# Mutations in an antibody Fv directed at acanthin-2

The target is the basic phospholipase A2 acanthin-2 from Acanthophis antarcticus.

Target sequence: NLYQFGGMIQCANKGARSWLSYVNYGCYCGWGGSGTPVDELDRCCQIHDNCYGEAEKKRCGPKMTLYSWECANDVPVCNSKSACEGFVCDCDAAAAKCFAKAPYNKNNIGIGSKTRCQ

Starting Fv, numbered sequentially along each chain: VH: QVQLVQSGAEVKKPGSSVKVSCKASGYTFTNYAISWVRQAPGQGLEYLGIIDANSGEANYNEKFKGRVTITADKSTSTAYMELSSLRSEDTAVYYCARSGYGFYYPYGGLAVWGQGTMVTVSS VL: DVVMTQSPLSLPVTLGQPASISCRSSQSLVDKSGDTLLYWFQQRPGQSPRRLIYKASDRDSGVPDRFSGSGSGTDFTLKISRVEAEDVGVYYCMQSMQGLITFGQGTKLEIK

This is the structural model for those sequences.
């Protein structure tokens, strides 16, 4: 679920940034969803949005699905579970790892409503 | 029973600082964020900022950036808001409120409020 | 920066009559999963704000059914079907999208 996703973000970036850093970034991080991603981090968010779209097609509620995971040596690891839990967990784990590797550019905060994302 | 209990009223001089506490109980403190909102006498509600109780990361309303510091102490389940360089227009009731957890904001946005802390700034 | 605009700012109402409060946002409050991030609060004199409505139309536990929220996109309405004396206070809309939180100016409901 989205609480667990927040935990994965902190796990992968060793607590450097929380979910607050990713709720309003670029065209895709948070609640935007159009245009060309502005950078690598925004592309991570686009991929995650698409992954959640696939979960919804499978009738898996990606925001609410409670899965099993652990933080192992700063890497979020999904434990084996049902097809829905495993799929959603993988979406979140992949995004958390992607966020941790991507540069964070403060100039891309809050641009989602601008013409750039159209 | 989810509860937020704030520290008592304060009278301050211009140029000083005030630090208001907000003690949470009845839930897992690190699973939620705490928002701060103020209300000048006879005026509307004004958002100050939010803290993720787990990471300690805070975001601020740009109007107050540079004067407001929001912190959290996990061991006491207490959030703090400090406002520096006080002016008479900072006279207000200051509220803490529990915000939704993670990206799951729609269900938890400011459902539980503290009782408020009156801060009076006068010479 | 999402601007929230309420009308009217002052609302005198006769007891037992309906009341309606409008809130408009400068941009859509619908997130990518279809949830509407709009909330209504009541503040009785001398009290902390109390959340009445979340997700534009969902009543919180313990809120009387005479309160209802409606609307989507940028235009929202809080209705009170039969105003009671205890409904006196100031009503605020709030959004929790970009910049996290902004409030409307408030609507003061009074019994005339």
């Amino acid at each position: 679920n989205l609480y667990q996703f927040g935990g994965m973000i902190q796990c992968a970036n060793k607590g450097a940034r929380s979910w607050l850093s990713y709720v309003n970034y670029g065209c895709y991080c948070g609640w935007g969803g159009s245009g060309t991603p502005v950078d690598e981090l925004d592309r991570c968010c686009q991929i995650h949005d698409n992954c959640y779209g696939e979960a919804e097609k499978k009738r898996c509620g990606p925001k609410m699905t409670l899965y099993s995971w652990e933080c192992a040596n700063d890497v979020p690891v999904c434990n084996s579970k049902s097809a829905c839990e495993g799929f959603v967990c993988d979406c979140d784990a992949a995004a958390a790892k992607c966020f941790a590797k991507a540069p964070y550019n403060k100039n891309n905060i809050g641009i989602g409503s601008k013409t750039r994302c159209q | 029973q989810v509860q937020l209990v704030q520290s008592g009223a304060e009278v301050k001089k211009p140029g000083s600082s005030v630090k208001v506490s907000c003690k949470a109980s009845g839930y897992t403190f690190t699973n939620y964020a705490i928002s701060w909102v103020r209300q000048a006498p006879g005026q509307g509600l004004e958002y100050l900022g939010i803290i993720d109780a787990n990471s300690g990361e805070a975001n601020y309303n740009e109007k107050f950036k540079g004067r407001v510091t929001i912190t959290a102490d996990k061991s006491t389940s207490t959030a703090y808001m400090e406002l520096s360089s006080l002016r008479s227009e900072d006279t207000a009731v200051y509220y803490c409120a529990r915000s939704g957890y993670g990206f799951y904001y729609p269900y938890g946005g400011l459902a539980v409020w503290g009782q408020g802390t009156m801060v009076t700034v006068s010479s | 920066d999402v601007v929230m605009t309420q009308s009217p700012l002052s609302l005198p109402v006769t007891l037992g009559q309906p009341a309606s409060i409008s809130c408009r946002s400068s941009q859509s409050l619908v997130d990518k999963s279809g949830d509407t991030l709009l909330y209504w609060f009541q503040q009785r004199p001398g009290q902390s704000p109390r959340r009445l409505i979340y997700k534009a139309s969902d009543r919180d536990s313990g809120v009387p059914d005479r309160f209802s929220g409606s609307g989507s996109g940028t235009d929202f309405t809080l209705k009170i079907s039969r105003v009671e004396a205890e409904d006196v206070g100031v009503y605020y809309c709030m959004q929790s999208m970009q910049g996290l939180i902004t409030f409307g100016q408030g609507t003061k409901l009074e019994i005339k």

All structures and outcomes here are computed predictions, not laboratory measurements.

## 1. Light-chain M97→L

Light-chain M97→L ranks about level with the parent sequence and is not kept. The CDR-L3 methionine rests against target W31, but the mutant's pose is too uncertain to show whether leucine does likewise.

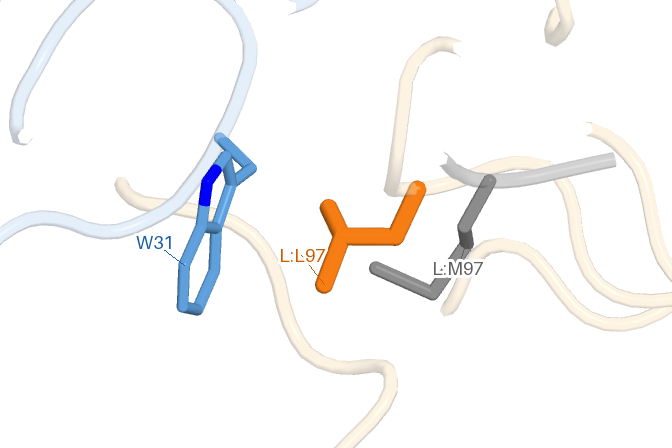
Light-chain M97→L beside target W31, with the old side chain gray, the new one orange and the target blue. Each close-up shows one of several predicted models, with close polar atoms joined by dashes; the text goes by what most predictions agree on, which may be fewer bonds.

## 2. Heavy-chain S55→A + F103→Y

Heavy-chain S55→A + F103→Y ranks better and becomes the parent sequence. In CDR-H2, alanine gives up a hydrogen bond to target S18. In CDR-H3, tyrosine retains target F5 and Y22, exchanges W19 for C29, G30 and F99, and hydrogen-bonds to the G30 backbone. A hydroxyl-bearing ring plausibly suits this mix of aromatic and backbone groups, although neither mutation is tested alone.

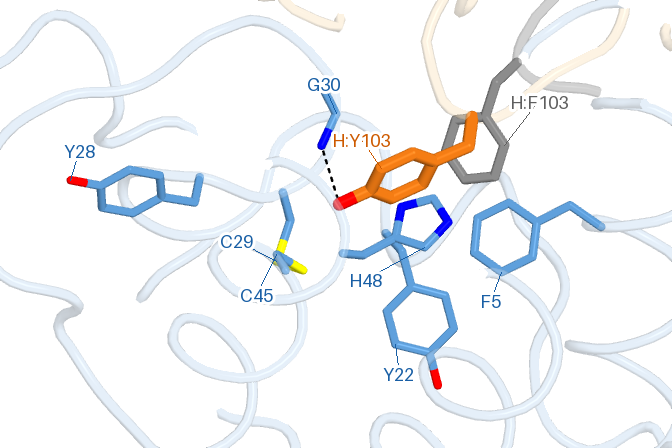
Heavy-chain F103→Y among target F5, Y22, C29, G30 and H48.

## 3. Heavy-chain Y101→G + light-chain M97→I

Heavy-chain Y101→G + light-chain M97→I leaves the ranking about the same and is dropped. Glycine loses the tyrosine's packing against target Y3 and W19 and its hydrogen bond to W19, while isoleucine stays against target W31. Heavy-chain Y32 now meets target Y3, which may partly compensate.

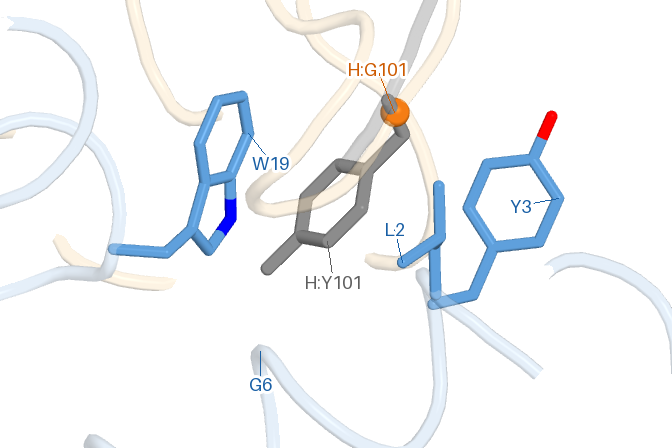
Heavy-chain Y101→G near target L2, Y3 and W19.

## 4. Heavy-chain N54→L

With heavy-chain N54→L, the rank hardly moves and the parent sequence stands. A hydrogen bond to target Q10 gives way to nonpolar contact with Q10 and S18, apparently an even trade.

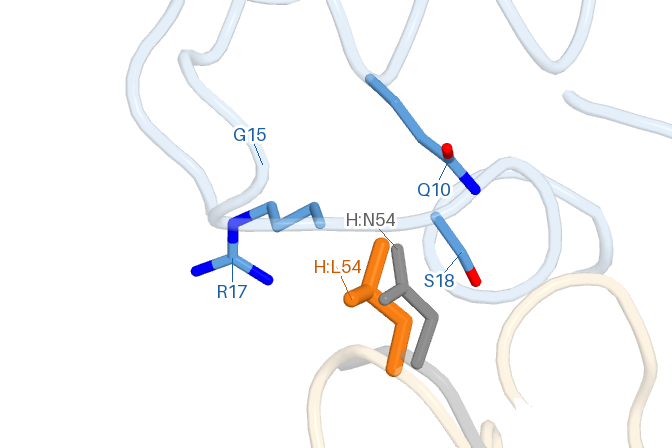
Heavy-chain N54→L near target Q10 and S18, with the old binder overlaid on the new pose.

## 5. Heavy-chain Y107→F

Heavy-chain Y107→F ranks much like the parent sequence and is not retained. Either ring lies against target L20 and V23, suggesting that this hydrophobic patch has little use for the hydroxyl.

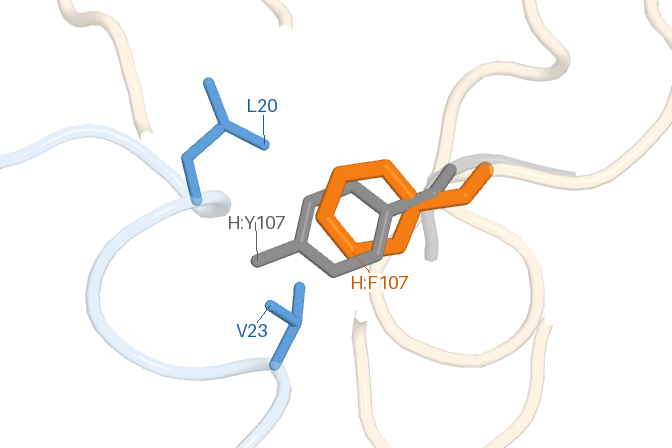
Heavy-chain Y107→F beside target L20 and V23.

## 6. Heavy-chain P106→Y

Heavy-chain P106→Y makes no clear difference in rank, so proline stays. Contact with target V23 is replaced by a hydrogen bond to the G30 backbone. Heavy-chain Y103 also trades packing against target F5 and Y22 for L2 and V23, so gains and losses may cancel.

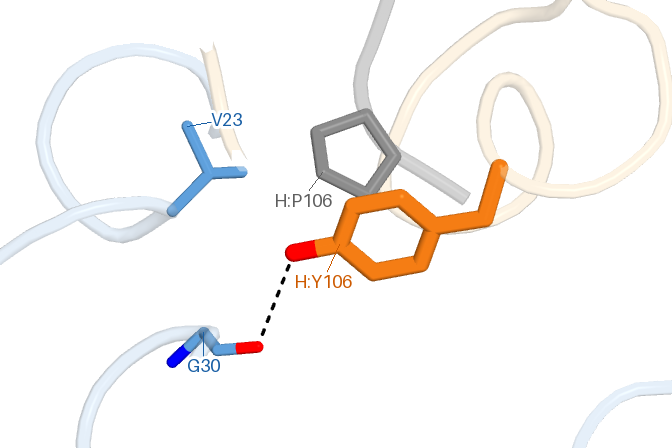
Heavy-chain P106→Y near target V23 and G30, with the old binder overlaid on the new pose.

## 7. Heavy-chain N54→Q

The heavy-chain N54→Q mutant ranks about the same and is set aside. The longer amide touches target Q10 without asparagine's hydrogen bond. As with leucine here, that bond appears dispensable.

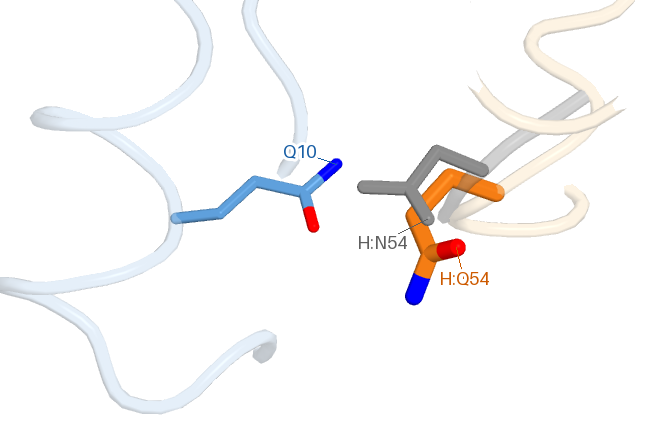
Heavy-chain N54→Q beside target Q10.

## 8. Heavy-chain E57→Q + light-chain M97→L

Heavy-chain E57→Q + light-chain M97→L ranks better, and both mutations are carried forward. Glutamine removes a negative charge and preserves hydrogen bonds to target S21 and the S18 backbone, while the bond to the S18 side chain gives way to packing. Leucine contacts target W31 as methionine does. Its neutral result in mutant 1 points toward glutamine as the cause, but that comparison uses a different parent sequence.

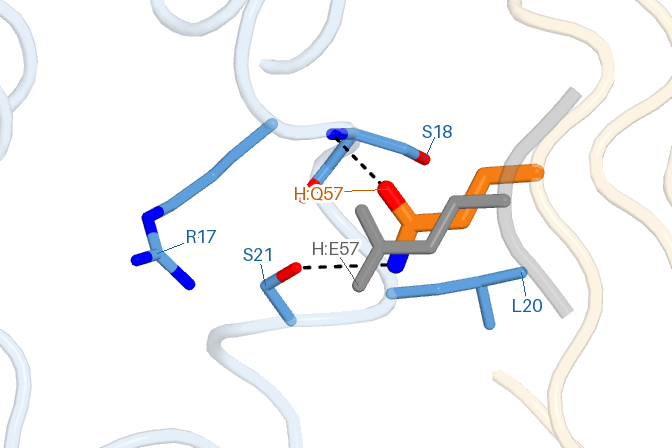
Heavy-chain E57→Q near target R17, S18, L20 and S21.

## 9. Heavy-chain I51→F

Heavy-chain I51→F ranks worse and is discarded. Both residues only graze target L20, but heavy-chain D52, Y104 and Y107 lose packing against target W19, G30 and V23, respectively. Other contacts form, so the cause is uncertain; the larger ring may disturb the support beneath the loops.

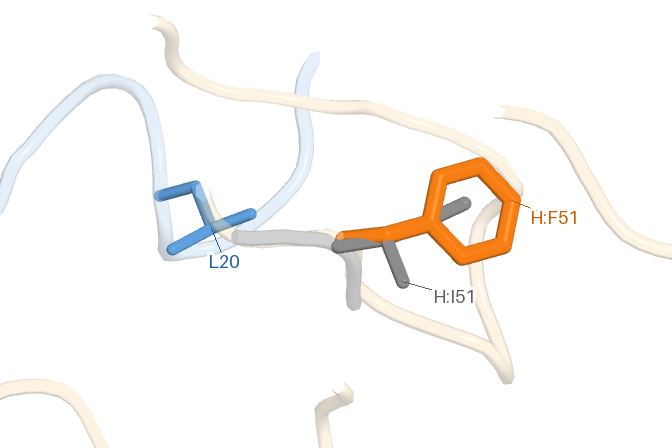
Heavy-chain I51→F near target L20.

## 10. Heavy-chain G100→L

Heavy-chain G100→L gives a better rank and enters the parent sequence. Leucine, like glycine, only brushes target W19, so the contacts do not explain the gain. Replacing a flexible glycine might steady CDR-H3.

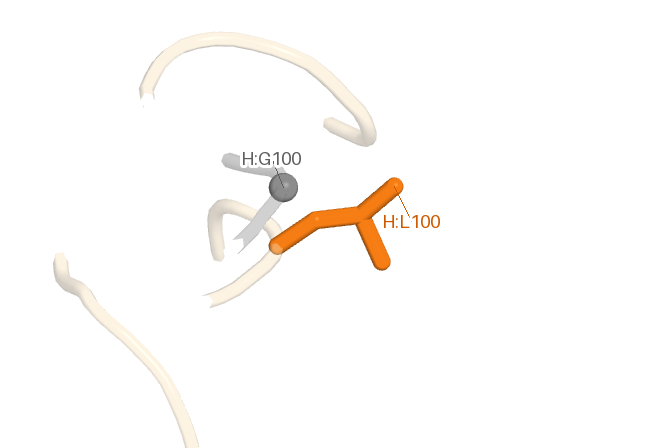
Heavy-chain G100→L, with no target residue close enough to draw.

## 11. Light-chain D58→N

The ranking is essentially unchanged by light-chain D58→N, which is not adopted. Neither residue makes lasting contact with the target, suggesting that this CDR-L2 charge matters little.

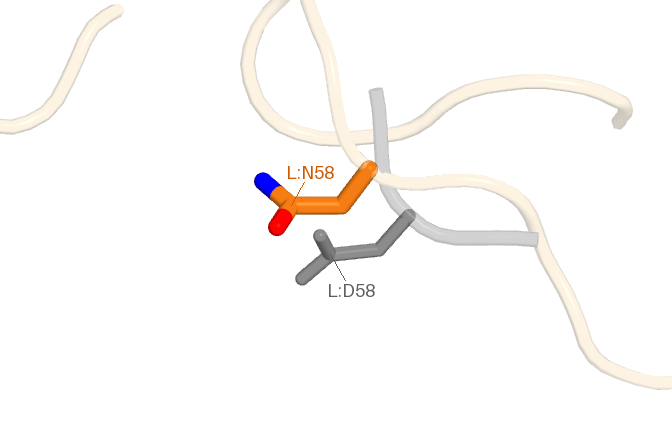
Light-chain D58→N, with no target residue within drawing range.

## 12. Light-chain K32→R

Light-chain K32→R ranks on a par with the parent sequence, and lysine remains. Both residues form a salt bridge with target D49 and lie against G32 and G33. Arginine adds hydrogen bonds to the target backbone at Y28 and W31 without evident benefit, so the shared positive charge may be what counts.

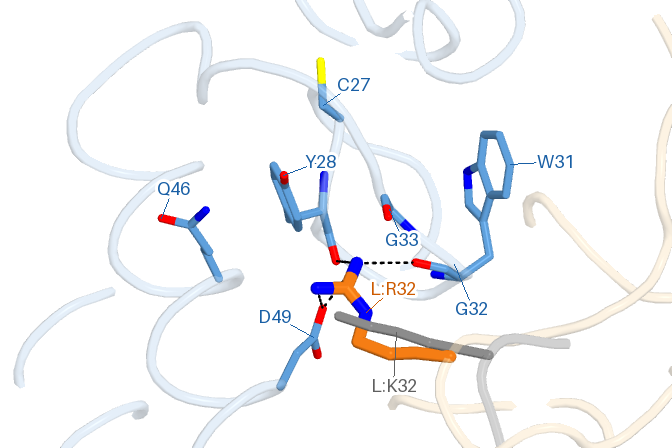
Light-chain K32→R among target Y28, W31, G32, G33 and D49.

## 13. Heavy-chain A53→P

Heavy-chain A53→P ranks better and is kept. Neither residue consistently touches the target, but heavy-chain A33 gains contact with target W19, and light-chain Q98 gains a backbone hydrogen bond to target N24. Proline may act indirectly by restricting the shape of CDR-H2.

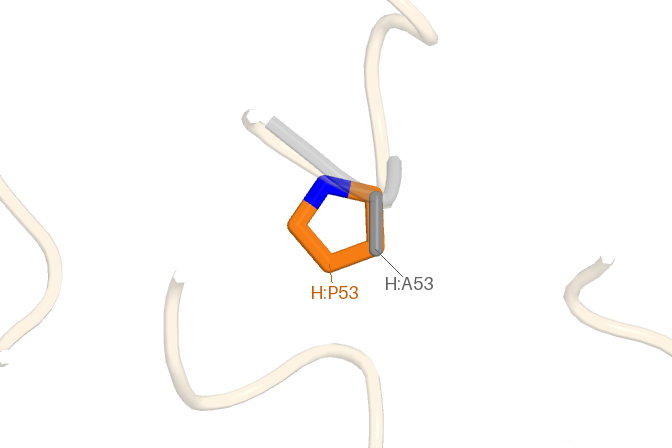
Heavy-chain A53→P, with no target residue near enough to show.

## 14. Heavy-chain Q57→F + light-chain L97→D

Heavy-chain Q57→F + light-chain L97→D ranks far worse and is rejected. Phenylalanine covers target S18, L20 and S21 but cannot supply glutamine's hydrogen bonds. Aspartate still touches target W31 and adds a hydrogen bond to it, yet placing a charge against this ring may carry a desolvation cost. Either mutation, or both, could be responsible.

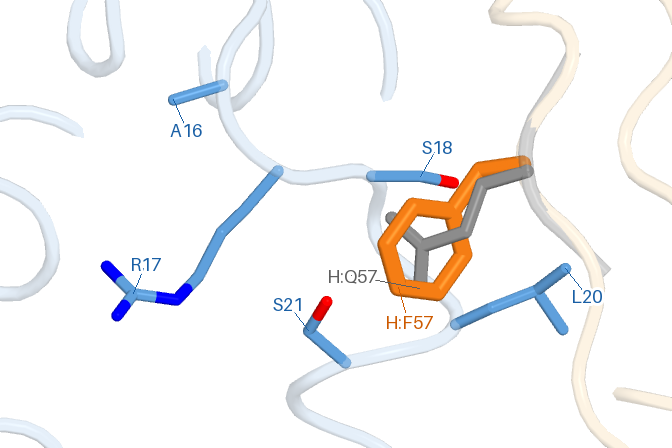
Heavy-chain Q57→F near target S18, L20 and S21.

## 15. Heavy-chain Q57→E + light-chain Q98→N

The rank is far worse with heavy-chain Q57→E + light-chain Q98→N, and neither is kept. Glutamate still hydrogen-bonds to target S18 and S21, but heavy-chain D52 loses its hold on target S18, perhaps because the nearby acids repel. Asparagine stays against target W31 and bonds to its backbone, while glutamine's backbone hydrogen bond to target N24 disappears. The two effects cannot be separated.

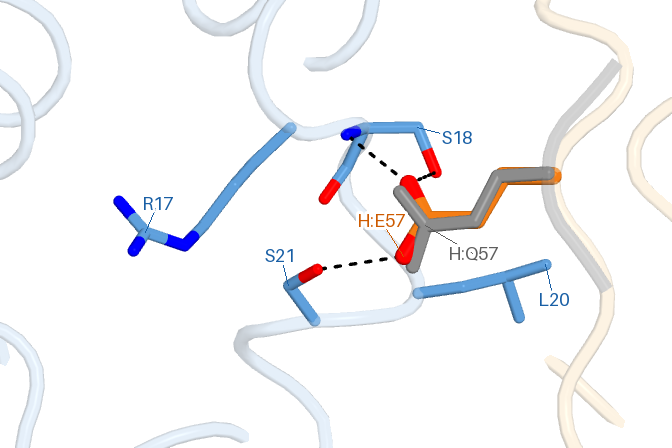
Heavy-chain Q57→E near target R17, S18, L20 and S21.

## 16. Heavy-chain G102→V

Heavy-chain G102→V ranks far worse, so glycine stays. Glycine only skims target L2 and W19, whereas valine presses against W19. Neighbouring heavy-chain Y101 loses its packing against target Y3 and W19 and its hydrogen bond to W19. Because mutant 3 tolerates losing those contacts, crowding or backbone strain from the branched side chain seems a likelier cause.

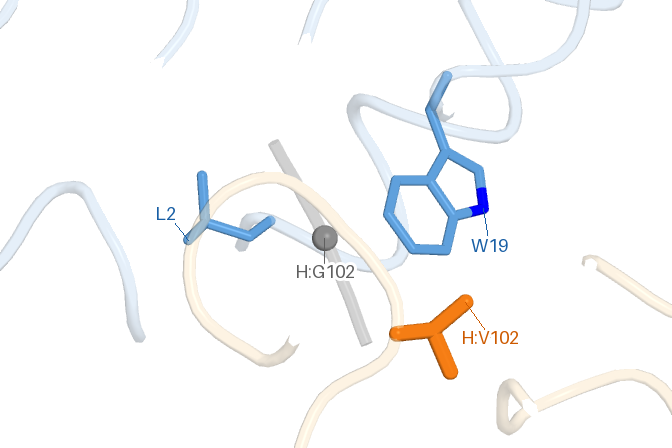
Heavy-chain G102→V beside target L2 and W19.

## 17. Heavy-chain Y104→E + light-chain K32→N

Heavy-chain Y104→E + light-chain K32→N ranks far worse and is not carried forward. Tyrosine contacts target L2, G30, H48, Y52 and K63 and hydrogen-bonds to H48 and D49, whereas glutamate scarcely reaches L2. Asparagine replaces lysine's salt bridge to target D49 with a hydrogen bond and loses the bonds to the Y28, G30 and G32 backbone. The pose also shifts. Both mutations remove interactions around target D49, so either could drive the decline.

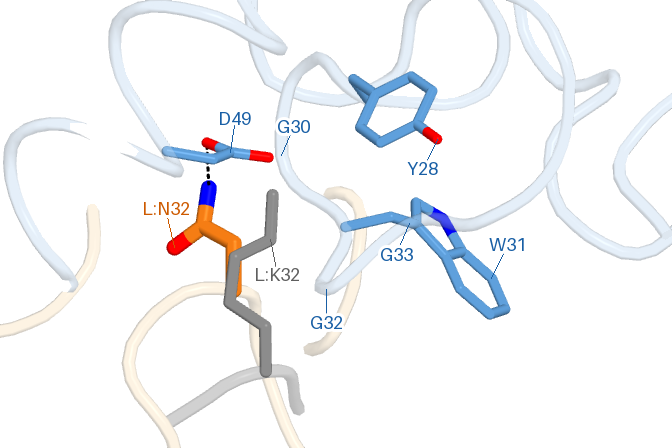
Light-chain K32→N among target Y28, G30, W31, G32 and D49.

## Final design and predicted preferences

Mutant 13 is the best design and ranks far better than the start. It carries heavy-chain A53→P + S55→A + E57→Q + G100→L + F103→Y and light-chain M97→L, and its interface is predicted with confidence.

Final sequence: VH: QVQLVQSGAEVKKPGSSVKVSCKASGYTFTNYAISWVRQAPGQGLEYLGIIDPNAGQANYNEKFKGRVTITADKSTSTAYMELSSLRSEDTAVYYCARSLYGYYYPYGGLAVWGQGTMVTVSS VL: DVVMTQSPLSLPVTLGQPASISCRSSQSLVDKSGDTLLYWFQQRPGQSPRRLIYKASDRDSGVPDRFSGSGSGTDFTLKISRVEAEDVGVYYCMQSLQGLITFGQGTKLEIK

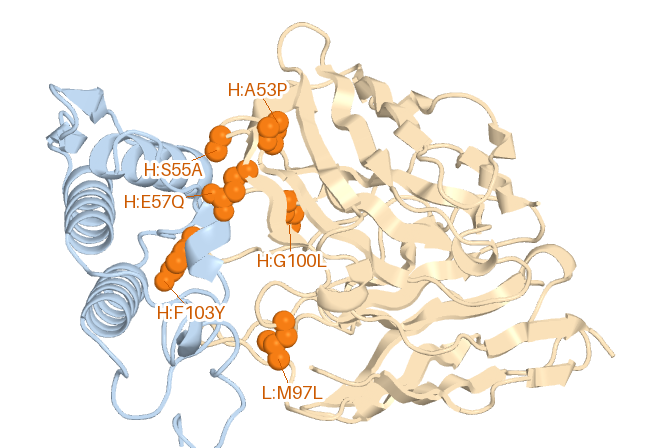
The final complex, with the target pale blue, the binder pale orange and side chains that differ from the start as orange spheres.

The predictions favor an aromatic CDR-H3 that can also form hydrogen bonds. Heavy-chain Y103 sits among target F5, Y22 and F99 and bonds to the G30 backbone, while heavy-chain Y104 engages target H48 and D49. Target D49 is also met by a positive charge at light-chain 32, either lysine or arginine. Target W31 accepts a hydrophobic residue at light-chain 97, alongside light-chain Q98. The target stretch from S18 to S21 is served by polar side chains, namely heavy-chain D52 and, apparently, a neutral amide at heavy-chain 57.

With little or no direct contact, heavy-chain P53 and L100 are also favored, possibly for loop shape, while heavy-chain 54 tolerates both polar and nonpolar residues. The predictions argue against phenylalanine at heavy-chain 51 and valine in place of heavy-chain G102. On the less certain evidence of paired mutations, they also disfavor phenylalanine or glutamate at heavy-chain 57, acids at heavy-chain 104 or light-chain 97, and asparagine at light-chain 32 or 98.